# Mutating a minibinder against a bacterial Aha1-like domain

The target is a bacterial Activator of Hsp90 ATPase homologue 1/2-like C-terminal domain-containing protein: MDELKITTEFDVPPEQVYKAWLSSKLHSEMTGVACEISGKVGGKFRAGDGYIEGVTVELEPNRRIVQKWRSKDFPADAPDSTVEILLFPIDDDGCLFQLFHTGLPAGDGDDYLEGWEEHYLEPMREFFGEFEY

The starting design is an 85-residue minibinder: GGSSRTAAERERAAAKGRYVSFRILAKRFKYFMRDDPELVEKLDVVLESEDDDEIRDEFMAVLEGFRDKHPEDVDDMIRVVRAQD

The site spans a target sheet and the helical residues beside it. Binder loop residues 17–20 run along target I6, T7 and T8, near E117 and R125. Binder helices 2 and 5 cover the sheet's nonpolar L86, F88, I90, L96 and F100, which are bordered by charged E9, E60, R63 and E84.

All structures and binding changes here are computed, not measured. Each mutant is built on and compared with the incumbent, the best design so far.

## K16A+D73Q

K16A+D73Q is likely a large setback. Binder position 16 stops packing on target E117, though its backbone now hydrogen-bonds to R125. Neutral binder Q73 only grazes target R63, where aspartate makes a salt bridge. Contacts gained elsewhere apparently cannot compensate.

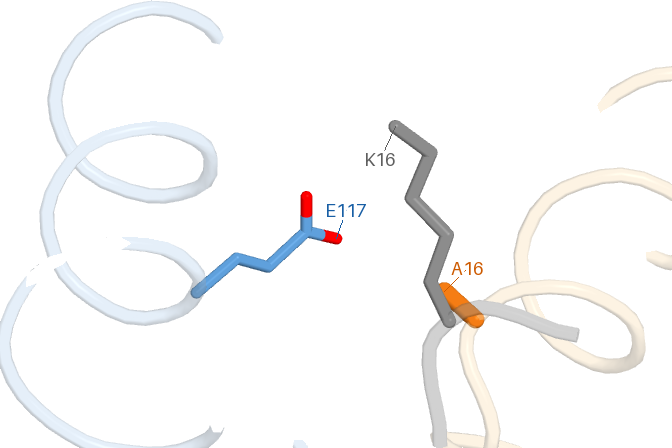
K16A near target E117, with the old side chain gray, the new one orange and target residues blue. Each close-up shows one of several predicted models, with close polar atoms joined by dashes; a bond that most other predictions lack is treated as absent in the text.

## V20H+A83Y

Under V20H+A83Y, predicted binding is much worse, and no reliable pose emerges. Binder V20 normally rests on target T7 and T8, and binder A83 on K5 and F100. Both replacements are bulky rings that may not fit.

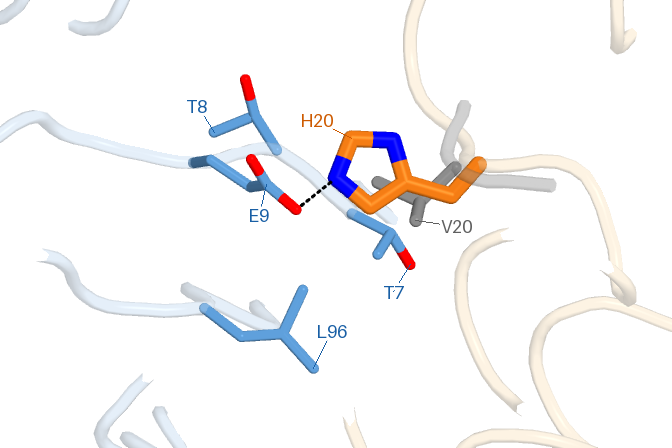
V20H with target T7, T8, E9 and L96.

## G17D+M77D

For G17D+M77D, the model expects binding to fall sharply and cannot place the binder with confidence. Binder G17 hydrogen-bonds through its backbone to target T8 and R125, while binder M77 covers F88. Aspartate could restrict the loop or put an unpaired charge against that ring.

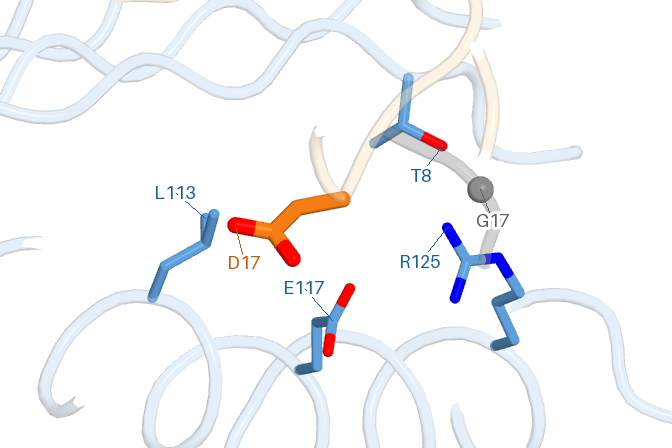
G17D in an overlay with target T8, L113, E117 and R125.

## K16R+R28V

Status of K16R+R28V: predicted affinity improved over the incumbent. Binder R16 still packs on target E117 and adds a backbone hydrogen bond to R125. Binder V28 gives up arginine's salt bridge to target E9, but adds F88 to its contacts with I90 and L96. A compact hydrophobe plausibly suits this patch, though either mutation could supply the gain. Both carry forward.

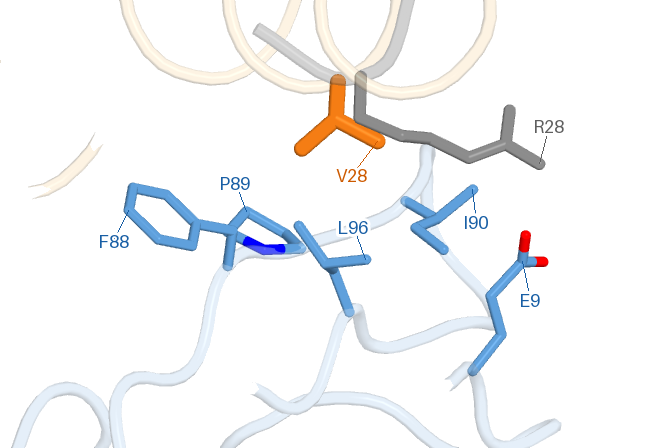
R28V with target E9, F88, I90 and L96.

## R16M+M77D

The predicted affinity of the R16M+M77D variant comes out far behind, with no dependable pose. Methionine removes a positive charge near target E117, and aspartate again replaces the binder's nonpolar contact with F88. Two poor results cast suspicion on M77D without isolating it.

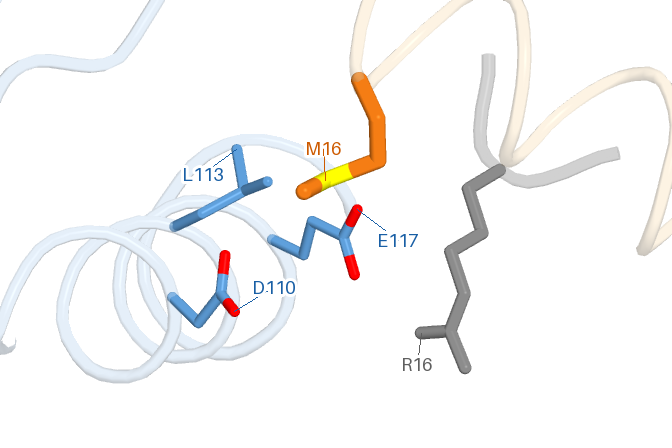
R16M in an overlay with target D110, L113 and E117.

## I24Q+E72R

I24Q+E72R: a better binder, by prediction. Binder I24 hardly reaches target E9, whereas Q24 packs against it and forms a hydrogen bond. At binder position 72, a glutamate close to target E60 becomes an arginine that salt-bridges to it. Both changes complement acidic target residues, and the pair joins the incumbent.

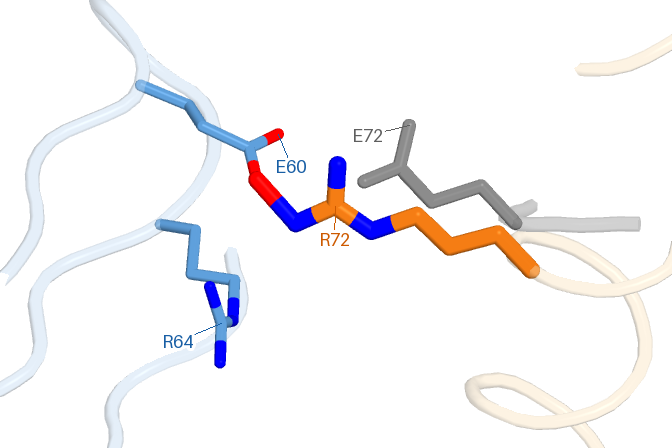
E72R with target E60 and R64.

## R79N+Q84L

R79N+Q84L is likely a major setback, leaving the pose uncertain. Binder R79 salt-bridges to target E84 and lies against F100, while binder Q84 hydrogen-bonds to T7. Asparagine lacks arginine's reach and charge, and leucine's side chain cannot hydrogen-bond.

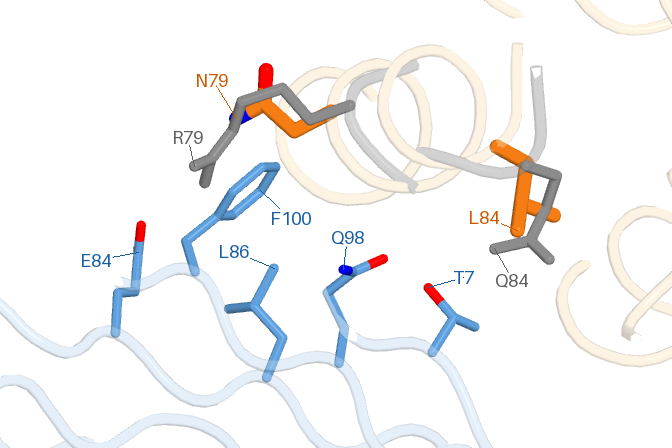
R79N and Q84L with target T7, E84, Q98 and F100.

## Y31L+D76T

Under Y31L+D76T, modelled binding is far worse, with no trustworthy placement. The mutant gives up the binder ring that rests on target P89 and the carboxylate that pairs with target R63. Either loss could matter.

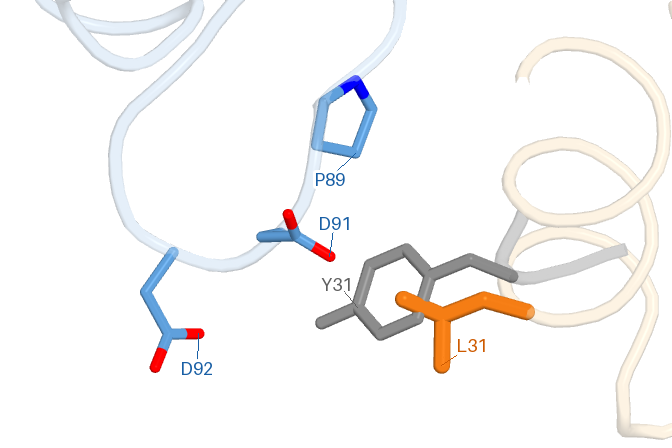
Y31L in an overlay with target P89, D91 and D92.

## D76I+Q84H

For D76I+Q84H, the model expects binding to fall steeply and settles on no pose. Isoleucine might suit target L86, which binder D76 touches, but cannot pair with R63. Histidine may also miss glutamine's hydrogen bond to target T7.

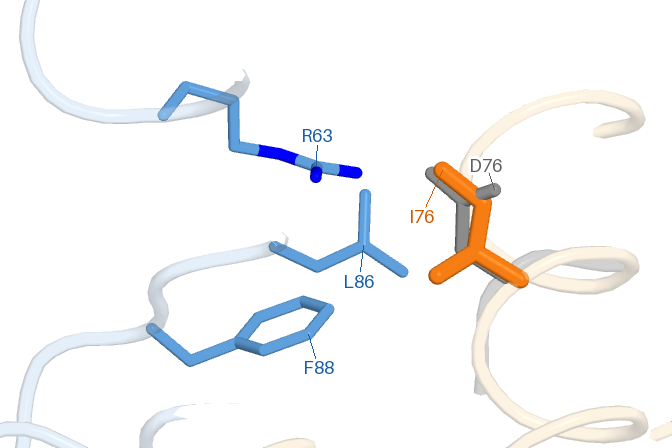
D76I in an overlay with target R63, L86 and F88.

## R79L+A83S

Status of R79L+A83S: predicted affinity greatly diminished. Binder L79 keeps the contact with target F100 but loses the salt bridge to E84. Binder S83 gains hydrogen bonds to target T7 and Q98. Added bonds need not help: the lost charge pair, or the cost of stripping water from serine, may outweigh them.

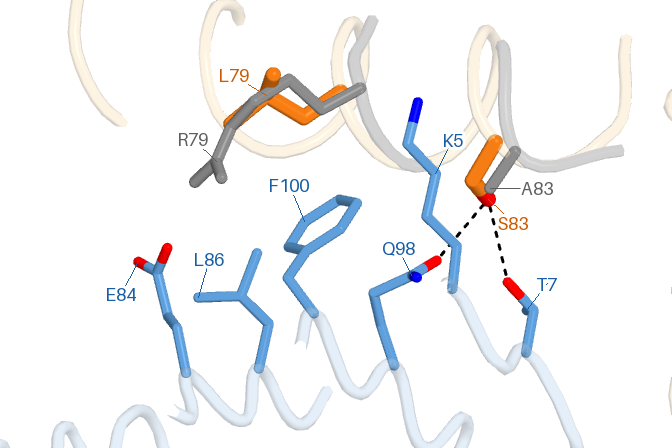
A83S and R79L with target K5, T7, E84, Q98 and F100.

## V28R+R79K

The computed affinity of the V28R+R79K variant comes out far behind. Binder R28 recovers its salt bridge to target E9 but loses valine's contacts with F88 and L96. Binder K79 still engages target E84 and F100, yet sits near positively charged R64. Poorer packing and repulsion may both contribute.

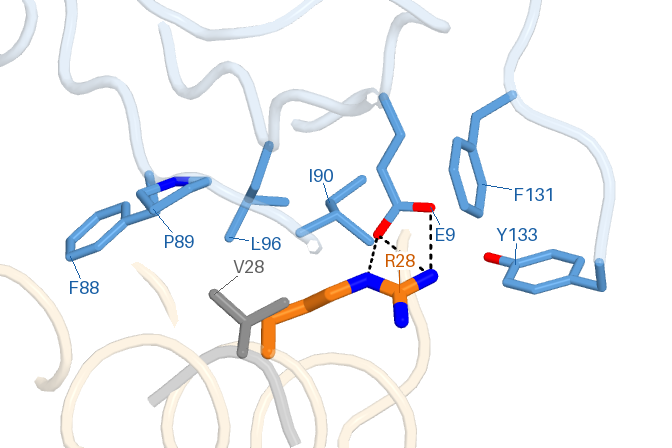
V28R with target E9, F88, I90 and L96.

## R16L+R79E

R16L+R79E: a much worse binder in the prediction, docked in a different way. Binder position 16, by now only brushing target R125, moves over to F88. Binder E79 finds no lasting partner. Repulsion from target E84 could explain the departure from the old pose.

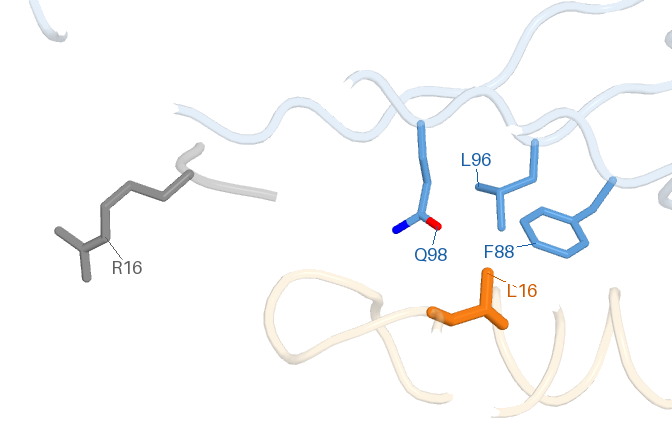
R16L in an overlay with target F88, L96 and Q98.

## V20Q+R72Q

V20Q+R72Q is likely a wash, so the incumbent stays. Binder Q20 keeps valine's packing on target T7 and L96 but lets go of T8 and E9. Binder Q72 loses the salt bridge to target E60. That bridge thus seems dispensable, and removing the original acid may have mattered more than adding a base.

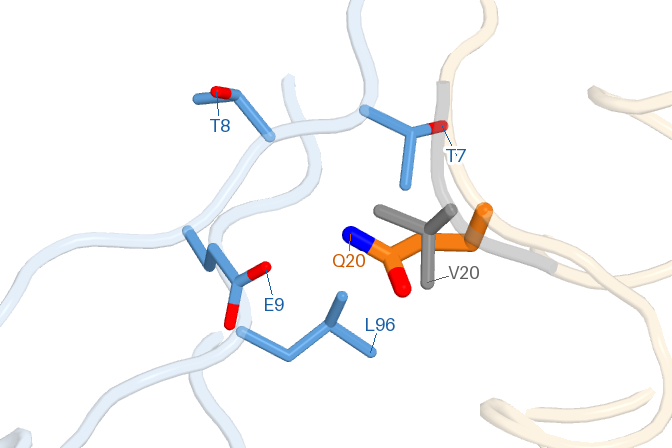
V20Q with target T7, T8, E9 and L96.

## R16Y+R72A

Under R16Y+R72A, expected binding is much worse, and the pose is unresolved. Alanine cannot bridge to target E60, but the previous mutant tolerates that loss. This hints that tyrosine at binder position 16 is at fault, although arginine's light contact with target R125 does not explain so large a drop.

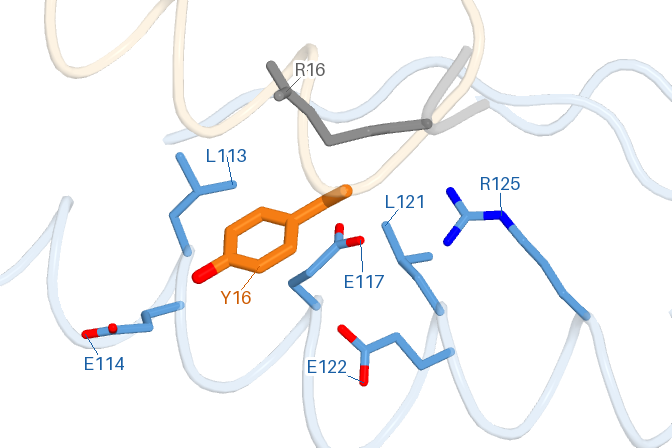
R16Y in an overlay with target L113, E117, L121 and R125.

## V80H+A83D

For V80H+A83D, the model expects binding to fall heavily. Binder V80 and A83 normally pack on target Q98 and K5. The mutant adopts another pose in which neither replacement holds a contact, suggesting little room here for bulk or charge.

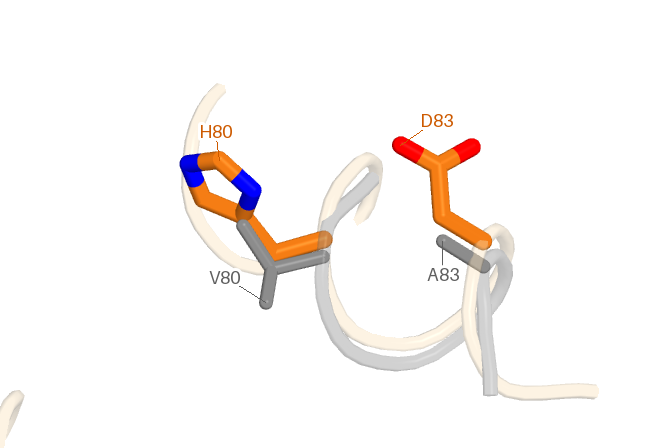
V80H and A83D in an overlay, with no target residue near enough to draw.

## G17E+Q84H

Status of G17E+Q84H: predicted affinity diminished. Binder E17 salt-bridges to target R125, but glycine's backbone hydrogen bonds to T8 and R125 disappear. Binder H84 loses glutamine's hydrogen bond to target T7, and binder R18 its salt bridge to E117. The new charge pairs, including binder R16 with target D11, apparently do not repay these losses.

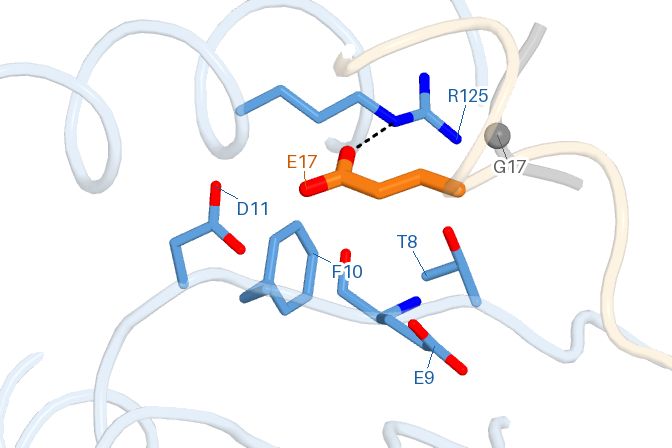
G17E with target T8, D11 and R125.

## Y31A+V80Q

The modelled affinity of the Y31A+V80Q variant comes out far behind, without a convincing pose. Alanine removes the binder ring from target P89, while glutamine puts a longer, polar group where valine meets target Q98. A gap at one site or crowding at the other could be responsible.

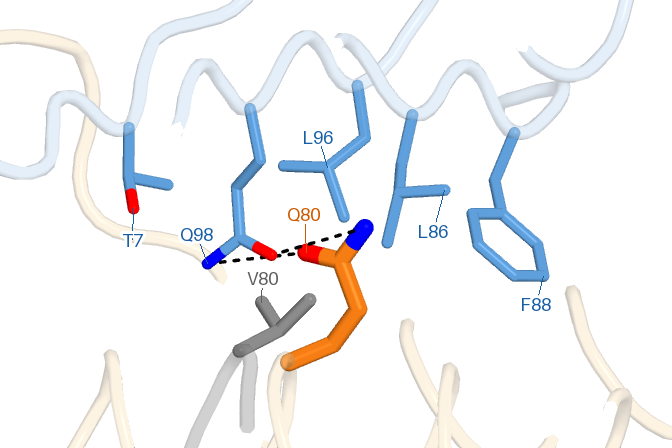
V80Q with target T7, L86, F88, L96 and Q98.

## D76F+Q84N

D76F+Q84N: a far worse binder by computation, with no clear docking position. Phenylalanine, like threonine and isoleucine before it, cannot salt-bridge to target R63. Asparagine keeps binder Q84's amide but may be too short to reach target T7.

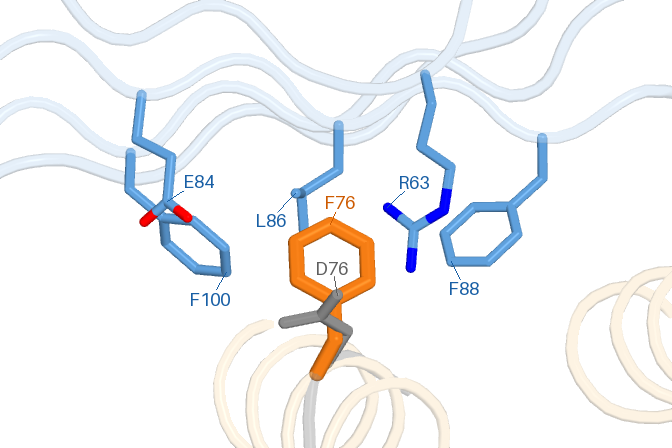
D76F in an overlay with target R63, E84, L86 and F88.

## R18I+F32Y

R18I+F32Y is likely an improvement. Binder I18 gives up the salt bridge to target E117 but still packs there and also meets I6. The backbones of binder residues 18 and 19 now hydrogen-bond to target T7, perhaps because isoleucine favors an extended strand. Binder Y32 keeps the ring contacts with target F88 and P89 and adds a hydrogen bond to R63. Both mutations are kept, their separate shares unknown.

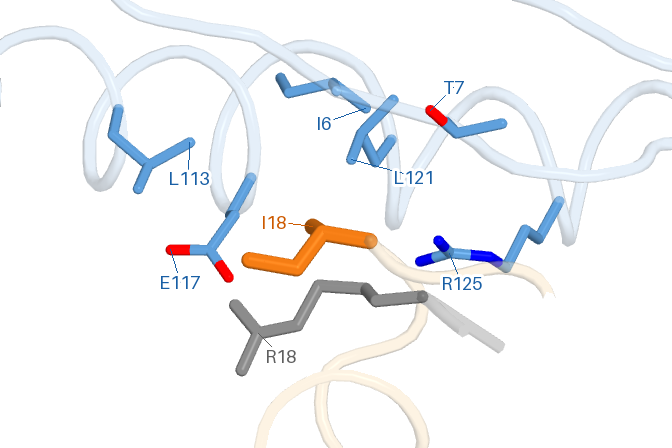
R18I with target I6, T7, L113 and E117.

## The final design

The best design overall carries K16R+R18I+I24Q+R28V+F32Y+E72R: GGSSRTAAERERAAARGIYVSFRQLAKVFKYYMRDDPELVEKLDVVLESEDDDEIRDEFMAVLEGFRDKHPRDVDDMIRVVRAQD

It is predicted to bind far better than the starting design, with a confidently modelled interface.

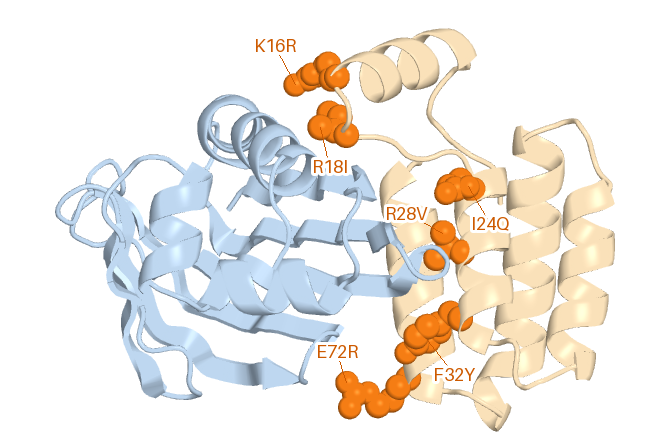
The final complex, with the target pale blue, the binder pale orange and side chains that differ from the start as orange spheres.

## What this target wants

Since mutations come in pairs, preferences at single positions are inferences. In the binder loop, the predictions favor backbone hydrogen bonding to target T7 and T8, with glycine at 17 and isoleucine at 18. Just before the loop, binder R16 ends up paired with target E117.

Over the sheet, they favor nonpolar cover: binder L25 on target L96, V28 on F88, I90 and L96, and M77 on F88. Aromatic binder Y31 and Y32 rest on target P89, hydrogen-bonding to D91 and D92 and to R63, respectively. Binder V80 and A83 appear best left small and nonpolar.

Around this core, they favor matched polar partners: binder D73 and D76 for target R63, binder R79 for target E84, and binder Q24 and Q84 for target E9 and T7. Binder positions 20 and 72 accept glutamine together.

The predictions argue against acids at binder positions 17, 72, 77 and 79, bulk at 80 and 83, and trading the charges at 76 or 79 for hydrophobic side chains. A new salt bridge appears to be a poor bargain when it costs backbone bonding or nonpolar packing.